# Substitutions in a nanobody designed against an Hpt domain

The target is an Hpt domain-containing protein from a Candidatus Aminicenantes bacterium: MTQGKKSLEPEVIDLPSVLERIGGDETFLQELLKIYLEEFQSKVSELEKAVANQNFSAIQELGHSLKGSSANLSLLELQRVAYSIEMAGREANLGQSQENLKKIKEAFDRLRTYLADCNWWKSSE

The starting binder is a nanobody (VHH): QVQLQESGGGLVQAGGSLRLSCAASGSTISDDPAGWYRQAPGKQREFVAISIFGFTYYAGSVKGRFTISRDNAKNTVYLQMNSLEPEDTAVYYCNVFIDGVDYWGQGTQVTVSA

Modelled complex:
């Protein structure tokens, strides 16, 4: 059941850290996460266009923005991949930009899967 | 290196007001979570207020009396404390959370006398 926690890092979200930051309120956390999910969809759409147009300044800026938003909610994998996007943009590395765009979408899917299994999370279907 | 300098603490009578300031240096903090926490003698540090994603959120014990705000031109976060009560006596700490790292000020003493 929860036996694998020791062998698995809390890569998706560090719940203790983010809850401590906001006073332990899971309802407020849910509100913040819903805002993040909407922002992510918008930023990934912009990132797709930036990569297609080889707009490395935009790639760097979008990576930086996603890194900050992810860090604010202790979304560790998303933060790490967003940092790699920022660096790929800073270095004008198209190959790494394309690879990390794929990776950040995969990390987002893992977040959505994680949240679907949380008893405090209510999807706004 | 990010550094936070708190000020504005002191001794005040119950019912009075204080404004705490937290000036940041070494990084611009306009978009980062910033908050206030307090620690009374013999107790654990507790949440007071946070500004995050453009929202403000407060501990129930201070809601309606305390207001967190920012002045981005001064790179500073404030806590306006009104209708102070003796139970608000504590060391108040500013926190800013930048890219996964918590930065804390040194703390400023607030003492509310009956």
């Amino acid at each position: 059941m929860t036996q694998g926690k020791k062998s698995l890092e809390p890569e998706v979200i560090d719940l203790p850290s983010v809850l401590e930051r906001i006073g332990g309120d899971e309802t407020f956390l849910q509100e913040l996460l819903k805002i993040y999910l909407e922002e992510f969809q918008s930023k990934v759409s912009e990132l797709e266009k930036a990569v297609a147009n080889q707009n490395f300044s935009a790639i760097q800026e979008l990576g930086h923005s996603l890194k900050g938003s992810s860090a604010n909610l202790s979304l560790l994998e998303l933060q790490r991949v967003a940092y790699s996007i920022e660096m790929a943009g800073r270095e004008a590395n198209l190959g790494q930009s394309q690879e990390n765009l794929k990776k950040i979408k995969e990390a987002f899917d893992r977040l959505r899967t994680y949240l679907a299994d949380c008893n405090w999370w209510k999807s706004s279907e | 290196q990010v550094q936070l300098q708190e000020s504005g603490g002191g001794l005040v009578q119950a019912g009075g007001s204080l404004r705490l300031s937290c000036a940041a240096s070494g990084s611009t903090i306009s978009d980062d979570p910033a908050g206030w926490y307090r620690q009374a003698p013999g107790k654990q540090r507790e949440f007071v207020a946070i500004s995050i994603f453009g929202f403000t959120y407060y501990a129930g014990s201070v809601k309606g009396r305390f207001t967190i705000s920012r002045d981005n031109a001064k790179n500073t976060v404030y806590l306006q404390m009104n209708s102070l009560e003796p139970e608000d006596t504590a060391v108040y700490y500013c926190n800013v959370f930048i890219d996964g790292v918590d930065y804390w000020g040194q703390g400023t003493q607030v003492t509310v006398s009956a």

The site is mostly helical. On the target, Ile22, Phe28, Leu32, Ile35 and Leu73 form a hydrophobic patch, with polar Arg21, Asp25, Asn72 and Gln79 around it. The binder's CDR2 covers much of the patch, CDR1 meets Asn72, and CDR3 reaches Arg21, Asn72 and Gln79. In the binder's framework, Tyr37 hydrogen-bonds to the backbone of target Arg21, and Phe47 rests against target Ile22 and Gly23.

All structures and binding effects here come from computation, not measurement. Residues are numbered sequentially along each chain, without an antibody numbering scheme. Each mutant is made from, and compared with, the best design so far, called the template.

## Ile50→Pro

Q: What does proline do in place of Ile50, in the binder's CDR2?

A: It is predicted to be strongly deleterious. Ile50 lies against target Arg21, whereas the mutant has no reliably modelled binding position. Proline restricts the backbone and removes an amide hydrogen, so it may distort the start of CDR2. The starting design remains the template.

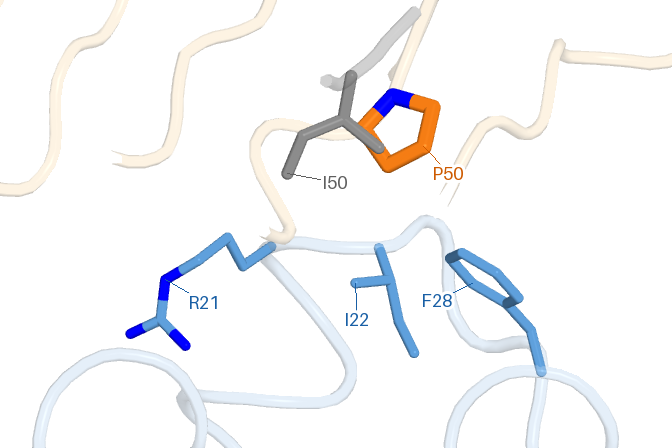
Ile50→Pro laid onto the template's pose, with the old side chain in gray, the new one in orange, and target Arg21, Ile22 and Phe28 in blue. Dashes in these pictures mark polar contacts in a single prediction; the text counts only contacts that most of the models share.

## Ile50→Tyr/Phe97→Tyr

Q: How does the binder fare with tyrosines at position 50 of CDR2 and position 97 of CDR3?

A: The pair is computed to be highly unfavorable. Both original residues contact target Arg21, and Phe97 also meets target Asn72. The mutant cannot be placed with confidence. Two larger side chains might crowd the arginine, but their effects cannot be separated.

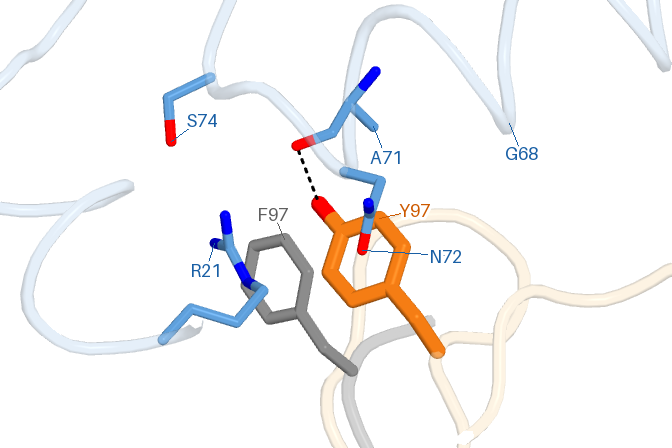
Phe97→Tyr near target Arg21, Ala71 and Asn72.

## Phe97→Tyr/Asp99→Asn

Q: What if Tyr97 comes with asparagine at position 99, also in CDR3?

A: This mutant is predicted to be deleterious. Tyr97 stays against target Arg21 and adds a hydrogen bond to it, but leaves target Asn72. Position 99 loses its backbone hydrogen bond to target Gln79, and binder Phe55 comes away from target Phe28. The new hydrogen bond apparently does not offset these losses.

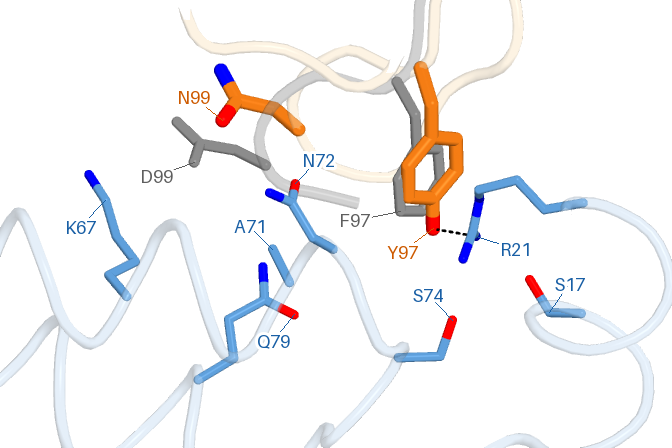
Phe97→Tyr/Asp99→Asn with target Arg21, Asn72 and Gln79.

## Pro33→Ile/Phe53→Val

Q: What follows from isoleucine at position 33 of CDR1 and valine at position 53 of CDR2?

A: The effect is predicted to be severely deleterious. In the template, Pro33 touches target Asn72, and Phe53 spans target Leu32, Ser69, Asn72 and Leu73. No dependable complex emerges for the mutant. Valine may be too short for that surface, or CDR1 may miss the stiffness of proline.

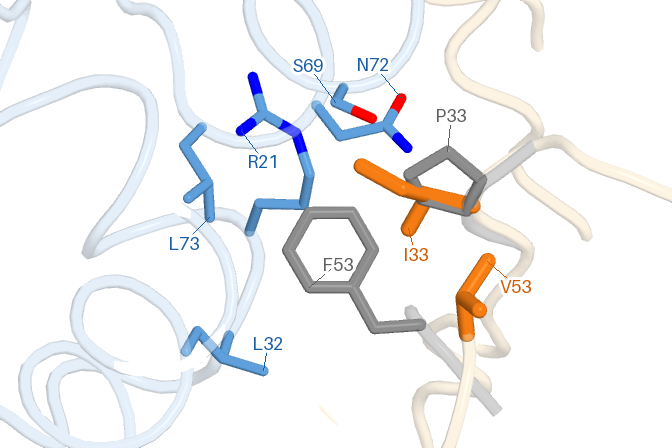
Pro33→Ile/Phe53→Val laid onto the template's pose, beside target Leu32, Asn72 and Leu73.

## Tyr57→Ile

Q: How does isoleucine compare with tyrosine at position 57 of CDR2?

A: It is computed to be very unfavorable. Tyr57 hydrogen-bonds to target Asp25 and lies against it and target Phe28. With isoleucine the binding position is uncertain, so no new contacts can be read. A side chain that branches right next to the backbone may fit poorly here.

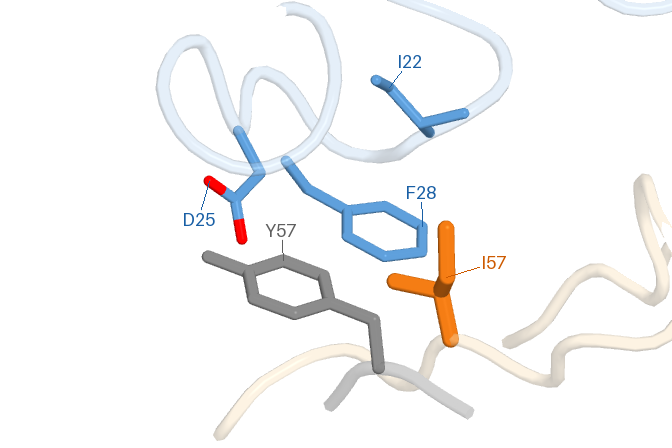
Tyr57→Ile with target Ile22, Asp25 and Phe28.

## Asp99→Lys

Q: What does reversing the charge at position 99 of CDR3 do?

A: The reversal is predicted to be deleterious. The backbone hydrogen bond to target Gln79 disappears, and Lys99 finds no lasting partner. Binder Phe53 and Phe55 also lose touch with target Leu32 and Phe28, respectively. Repulsion from nearby target Lys67 is a plausible cause.

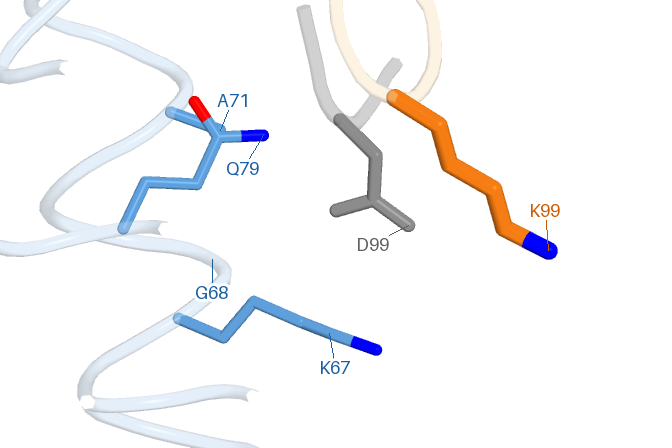
Asp99→Lys near target Lys67, Ala71 and Gln79.

## Tyr57→Leu/Phe97→Tyr

Q: How does leucine at position 57 of CDR2 combine with Tyr97 in CDR3?

A: Together they are computed to be unfavorable. Leu57 contacts target Ile22, Asp25 and Phe28, though its side chain cannot keep the hydrogen bond to Asp25. Tyr97 hydrogen-bonds to target Arg21 and Ser74 and again leaves Asn72. Burying a hydroxyl costs it its bonds to water, which may cancel those gains, but either substitution could be responsible.

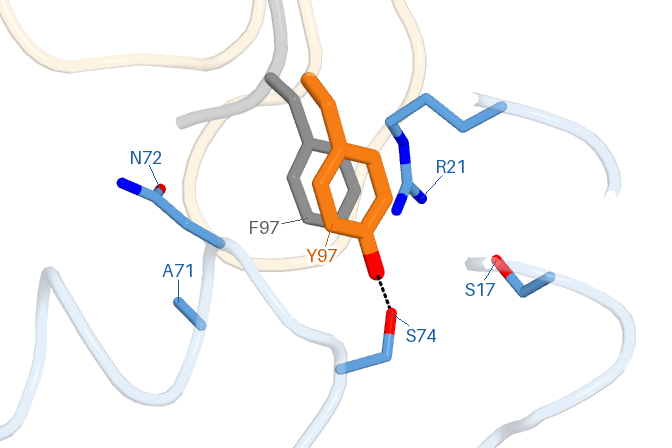
Phe97→Tyr with target Arg21, Asn72 and Ser74.

## Pro33→Leu

Q: What happens when leucine replaces Pro33 in CDR1?

A: The substitution is predicted to be deleterious. Leu33 keeps the contact with target Asn72, adds a backbone hydrogen bond to it, and reaches target Arg21. Meanwhile binder Ile50 shifts from target Arg21 to Phe28, and binder Ile52 from target Phe28 to Asn72. The local gains may come at the price of a poorer CDR2 fit.

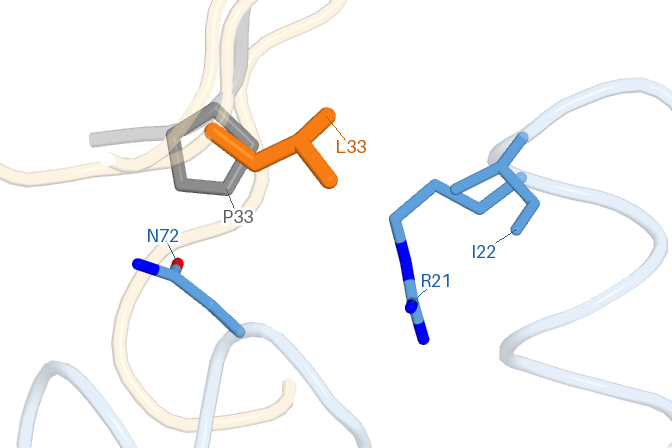
Pro33→Leu beside target Arg21, Ile22 and Asn72.

## Phe53→Leu/Tyr57→Leu

Q: What if these two aromatic residues of CDR2 both become leucine?

A: The exchange is predicted to be neutral, and the template stays. Like phenylalanine, Leu53 meets target Leu32, Ser69, Asn72 and Leu73. Leu57 gives up the hydrogen bond to target Asp25 but reaches target Ile22. Target Asn72 gains a backbone hydrogen bond from binder Asp31 and loses contact with binder Phe97. Neither position seems to require a ring.

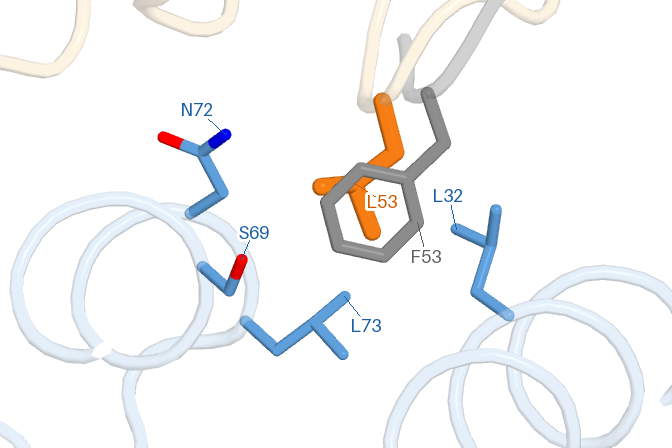
Phe53→Leu with target Leu32, Ser69, Asn72 and Leu73.

## Asp31→Tyr

Q: What is the effect of tyrosine at position 31 of CDR1?

A: It is computed to be unfavorable. Aspartate and tyrosine both only graze target Asn72, so the contacts do not explain the result.

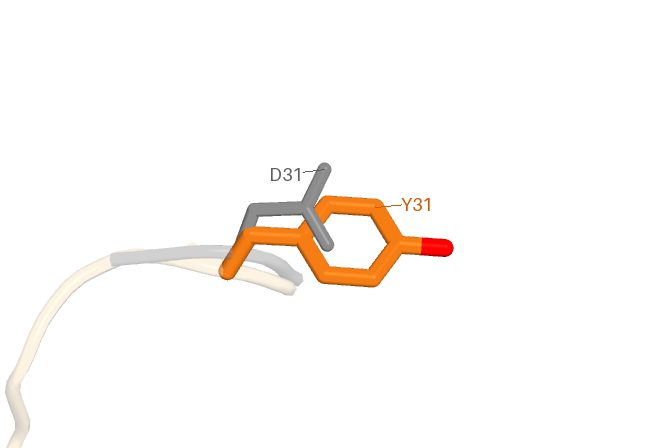
Asp31→Tyr, with no target residue close enough to be drawn.

## Asp99→Asn

Q: How does asparagine at position 99 of CDR3 behave on its own?

A: Alone, it is predicted to be neutral and is not carried forward. Asn99 loses the backbone hydrogen bond to target Gln79 and merely brushes target Lys67, Ala71 and Gln79. Binder Phe97 also leaves target Asn72. These losses seem tolerable, suggesting that the earlier Phe97→Tyr/Asp99→Asn penalty comes from the tyrosine or from the combination.

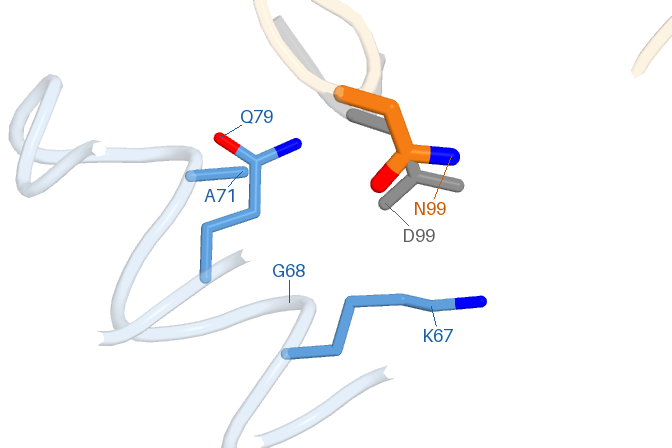
Asp99→Asn near target Lys67, Ala71 and Gln79.

## Phe97→Val/Asp99→Glu

Q: What comes of giving CDR3 a smaller side chain at 97 and a longer acid at 99?

A: The net effect is predicted to be neutral. Val97 keeps contact with target Arg21 but not Asn72. Glu99 retains the backbone hydrogen bond to target Gln79 and forms a salt bridge with target Lys67, while binder Asp102 forms one with target Arg21. Surface salt bridges compete with water and may add little here. The starting design is still the template.

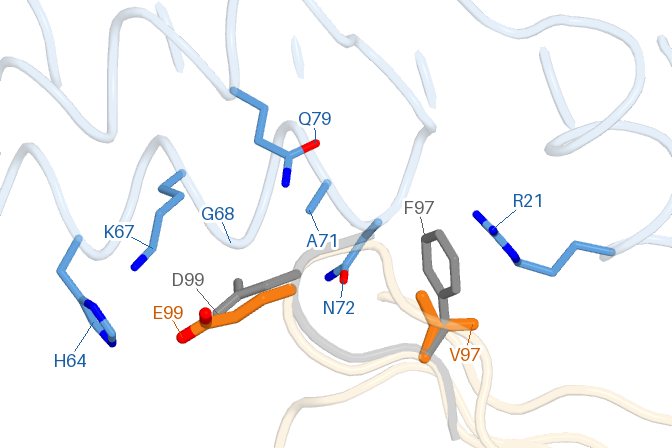
Phe97→Val/Asp99→Glu with target Arg21, Lys67 and Gln79.

## Phe55→Tyr

Q: What does adding a hydroxyl to Phe55 in CDR2 do?

A: It is predicted to be neutral and is not kept. Phe55 touches target Phe28 and Ile35, and Tyr55 holds on only to Ile35. This part of the patch appears to tolerate a more polar ring.

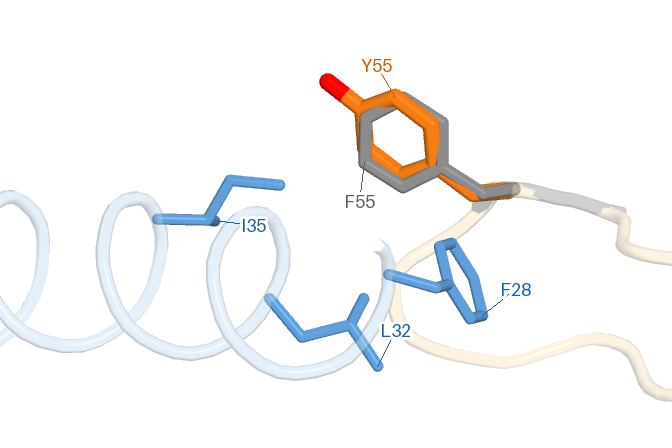
Phe55→Tyr beside target Phe28, Leu32 and Ile35.

## Phe53→Met/Phe97→Val

Q: How does methionine at position 53 of CDR2 combine with Val97 in CDR3?

A: This pair is predicted to be strongly beneficial and becomes the template. Met53 keeps target Leu32 and Leu73, gains Ile35, and leaves the polar Ser69 and Asn72. Val97 stays on target Arg21 and also leaves Asn72. Flexible, nonpolar methionine may follow the hydrophobic patch better than a rigid ring. The earlier neutral pair containing Val97 hints at a role for Met53, but neither substitution is tested alone.

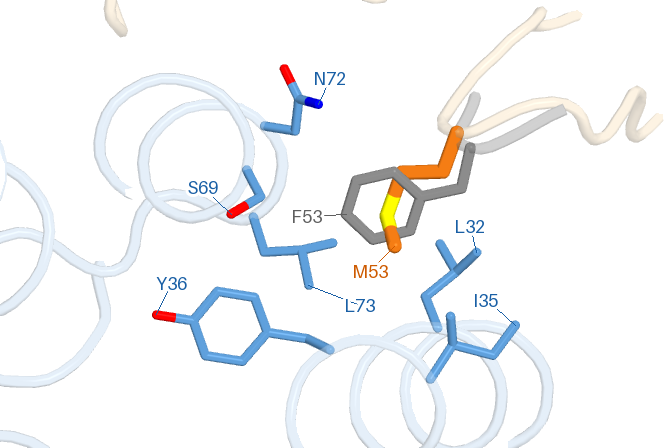
Phe53→Met with target Leu32, Ile35, Tyr36 and Leu73.

## Tyr57→Phe

Q: With Met53 and Val97 in place, what does removing the hydroxyl from Tyr57 in CDR2 do?

A: Its removal is predicted to be neutral, so the template is unchanged. Phe57 still rests on target Asp25 and Phe28, without the hydrogen bond to Asp25. As tyrosine makes it, that bond seems to contribute little.

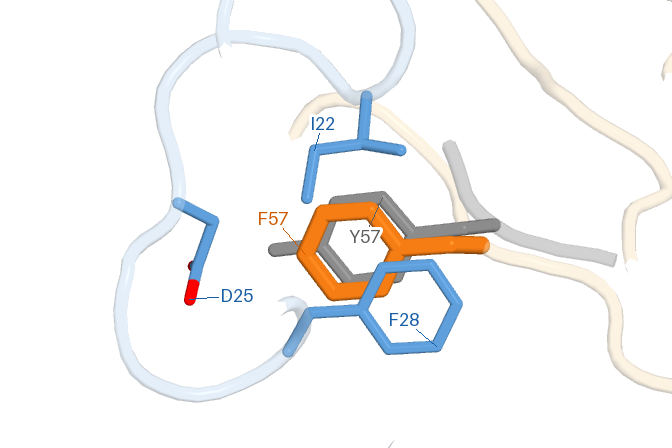
Tyr57→Phe with target Ile22, Asp25 and Phe28.

## Gly100→Phe

Q: What happens when Gly100 in CDR3 becomes phenylalanine?

A: The mutant is computed to be highly unfavorable. Glycine hardly reaches target Ala71 and Gln79, whereas Phe100 lies against both, along with target Ser74, Leu75 and Leu76. Binder Ile52 gains target Asn72 and binder Met53 gains target Tyr36, but binder Asp99 loses its backbone hydrogen bond to target Gln79. Despite the wider contact, the loop may need glycine's small size or backbone freedom.

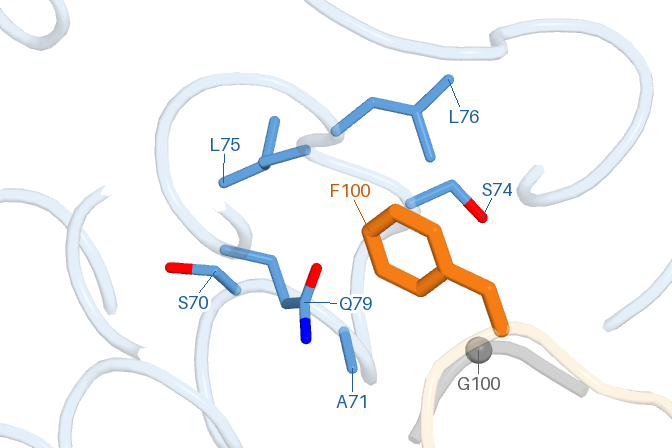
Gly100→Phe near target Ala71, Ser74, Leu75, Leu76 and Gln79.

## Asp31→Asn/Ile52→Tyr

Q: What follows from asparagine at position 31 of CDR1 and tyrosine at position 52 of CDR2?

A: The combination is predicted to be strongly deleterious. Position 31 still only skims target Asn72. Tyr52 keeps target Leu32 but trades Phe28 for Leu73 and Asn72, hydrogen-bonding to the latter. Binder Asp32 and Tyr37 gain hydrogen bonds to target Asn72 and the Glu20 backbone, respectively. Binder Ile50 moves from target Arg21 to Phe28, and binder Met53 loses target Leu73. The bulky tyrosine may displace its neighbors, although its effect is not isolated.

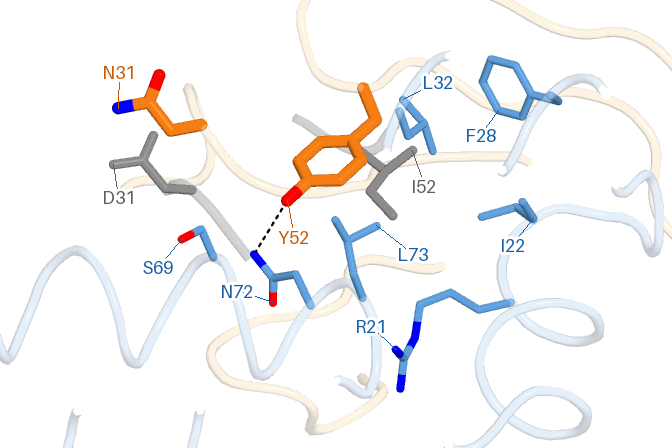
Asp31→Asn/Ile52→Tyr with target Phe28, Leu32, Asn72 and Leu73.

## Met53→Val/Tyr57→Trp

Q: What if CDR2 gets a smaller residue at 53 and a larger one at 57?

A: This mutant is computed to be very unfavorable. In the template, Met53 reaches target Leu32, Ile35 and Leu73, and Tyr57 meets target Asp25 and Phe28. As with the earlier mutant carrying Val53, no trustworthy binding position is found. Valine may fall short of the patch, tryptophan may be too large, or both.

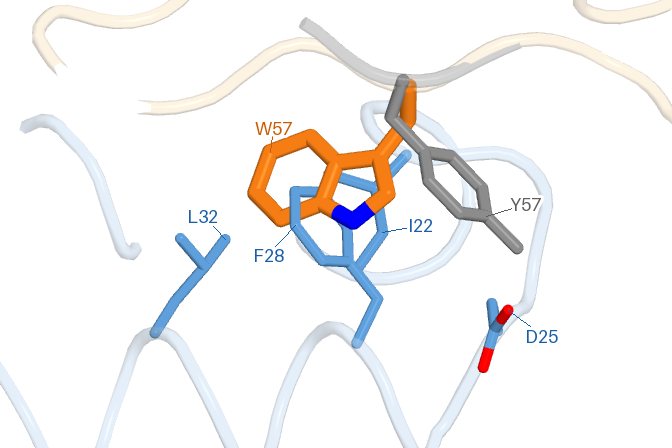
Tyr57→Trp laid onto the template's pose, near target Ile22, Asp25, Phe28 and Leu32.

## Tyr57→Asn

Q: How does asparagine compare with tyrosine at position 57 of CDR2?

A: It is predicted to be beneficial and joins the template. Asn57 preserves the hydrogen bond to target Asp25 and the contact with Phe28, and adds a hydrogen bond to the backbone of target Ile22. Binder Ile52 now touches target Ile22, and binder Pro33 takes over from Ile50 against target Arg21. A compact amide can both donate and accept hydrogen bonds, which may let CDR2 settle closer to this polar edge.

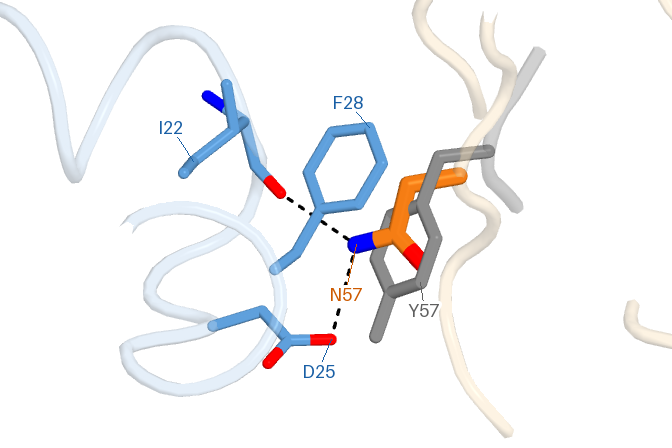
Tyr57→Asn with target Ile22, Asp25 and Phe28.

## Phe53→Met/Tyr57→Asn/Phe97→Val

The best design overall carries these three substitutions, which together are computed to be highly favorable relative to the start.

Its sequence is: QVQLQESGGGLVQAGGSLRLSCAASGSTISDDPAGWYRQAPGKQREFVAISIMGFTNYAGSVKGRFTISRDNAKNTVYLQMNSLEPEDTAVYYCNVVIDGVDYWGQGTQVTVSA

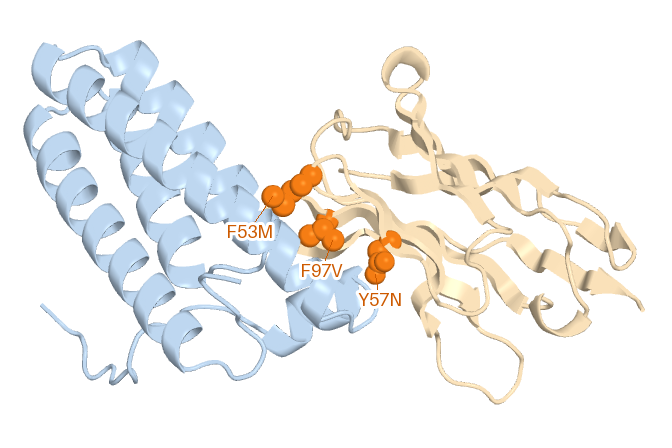
The whole final complex, with the target in pale blue, the binder in pale orange, and binder Met53, Asn57 and Val97 as orange spheres.

## What this target wants from a binder

The predictions favor a largely hydrophobic CDR2 over the target's Ile22, Phe28, Leu32, Ile35 and Leu73. In the binder, that means isoleucines at 50 and 52, a long and flexible methionine at 53, and phenylalanine or tyrosine at 55. At 57 they favor a small amide that hydrogen-bonds to target Asp25 and the Ile22 backbone.

Around this core, binder Pro33 and a nonpolar Val97 rest on target Arg21. Binder Asp99 holds target Gln79 through a backbone hydrogen bond, with glycine preferred beside it. The framework also takes part in the final model: Tyr37 bonds to the backbone of target Arg21, Phe47 covers target Ile22 and Gly23, and Arg45 forms a salt bridge with target Glu20.

In the binder, the predictions disfavor Pro50, Ile57, Lys99, and the added bulk of Tyr31, Leu33 or Phe100. Mutants with Ile33, Val53, Trp57, or tyrosine at 50, 52 or 97 also fare poorly, though these appear only in pairs. Extra hydrogen bonds, salt bridges or contacts do not by themselves improve predicted binding, and the fit of CDR2 on the hydrophobic patch appears to matter more.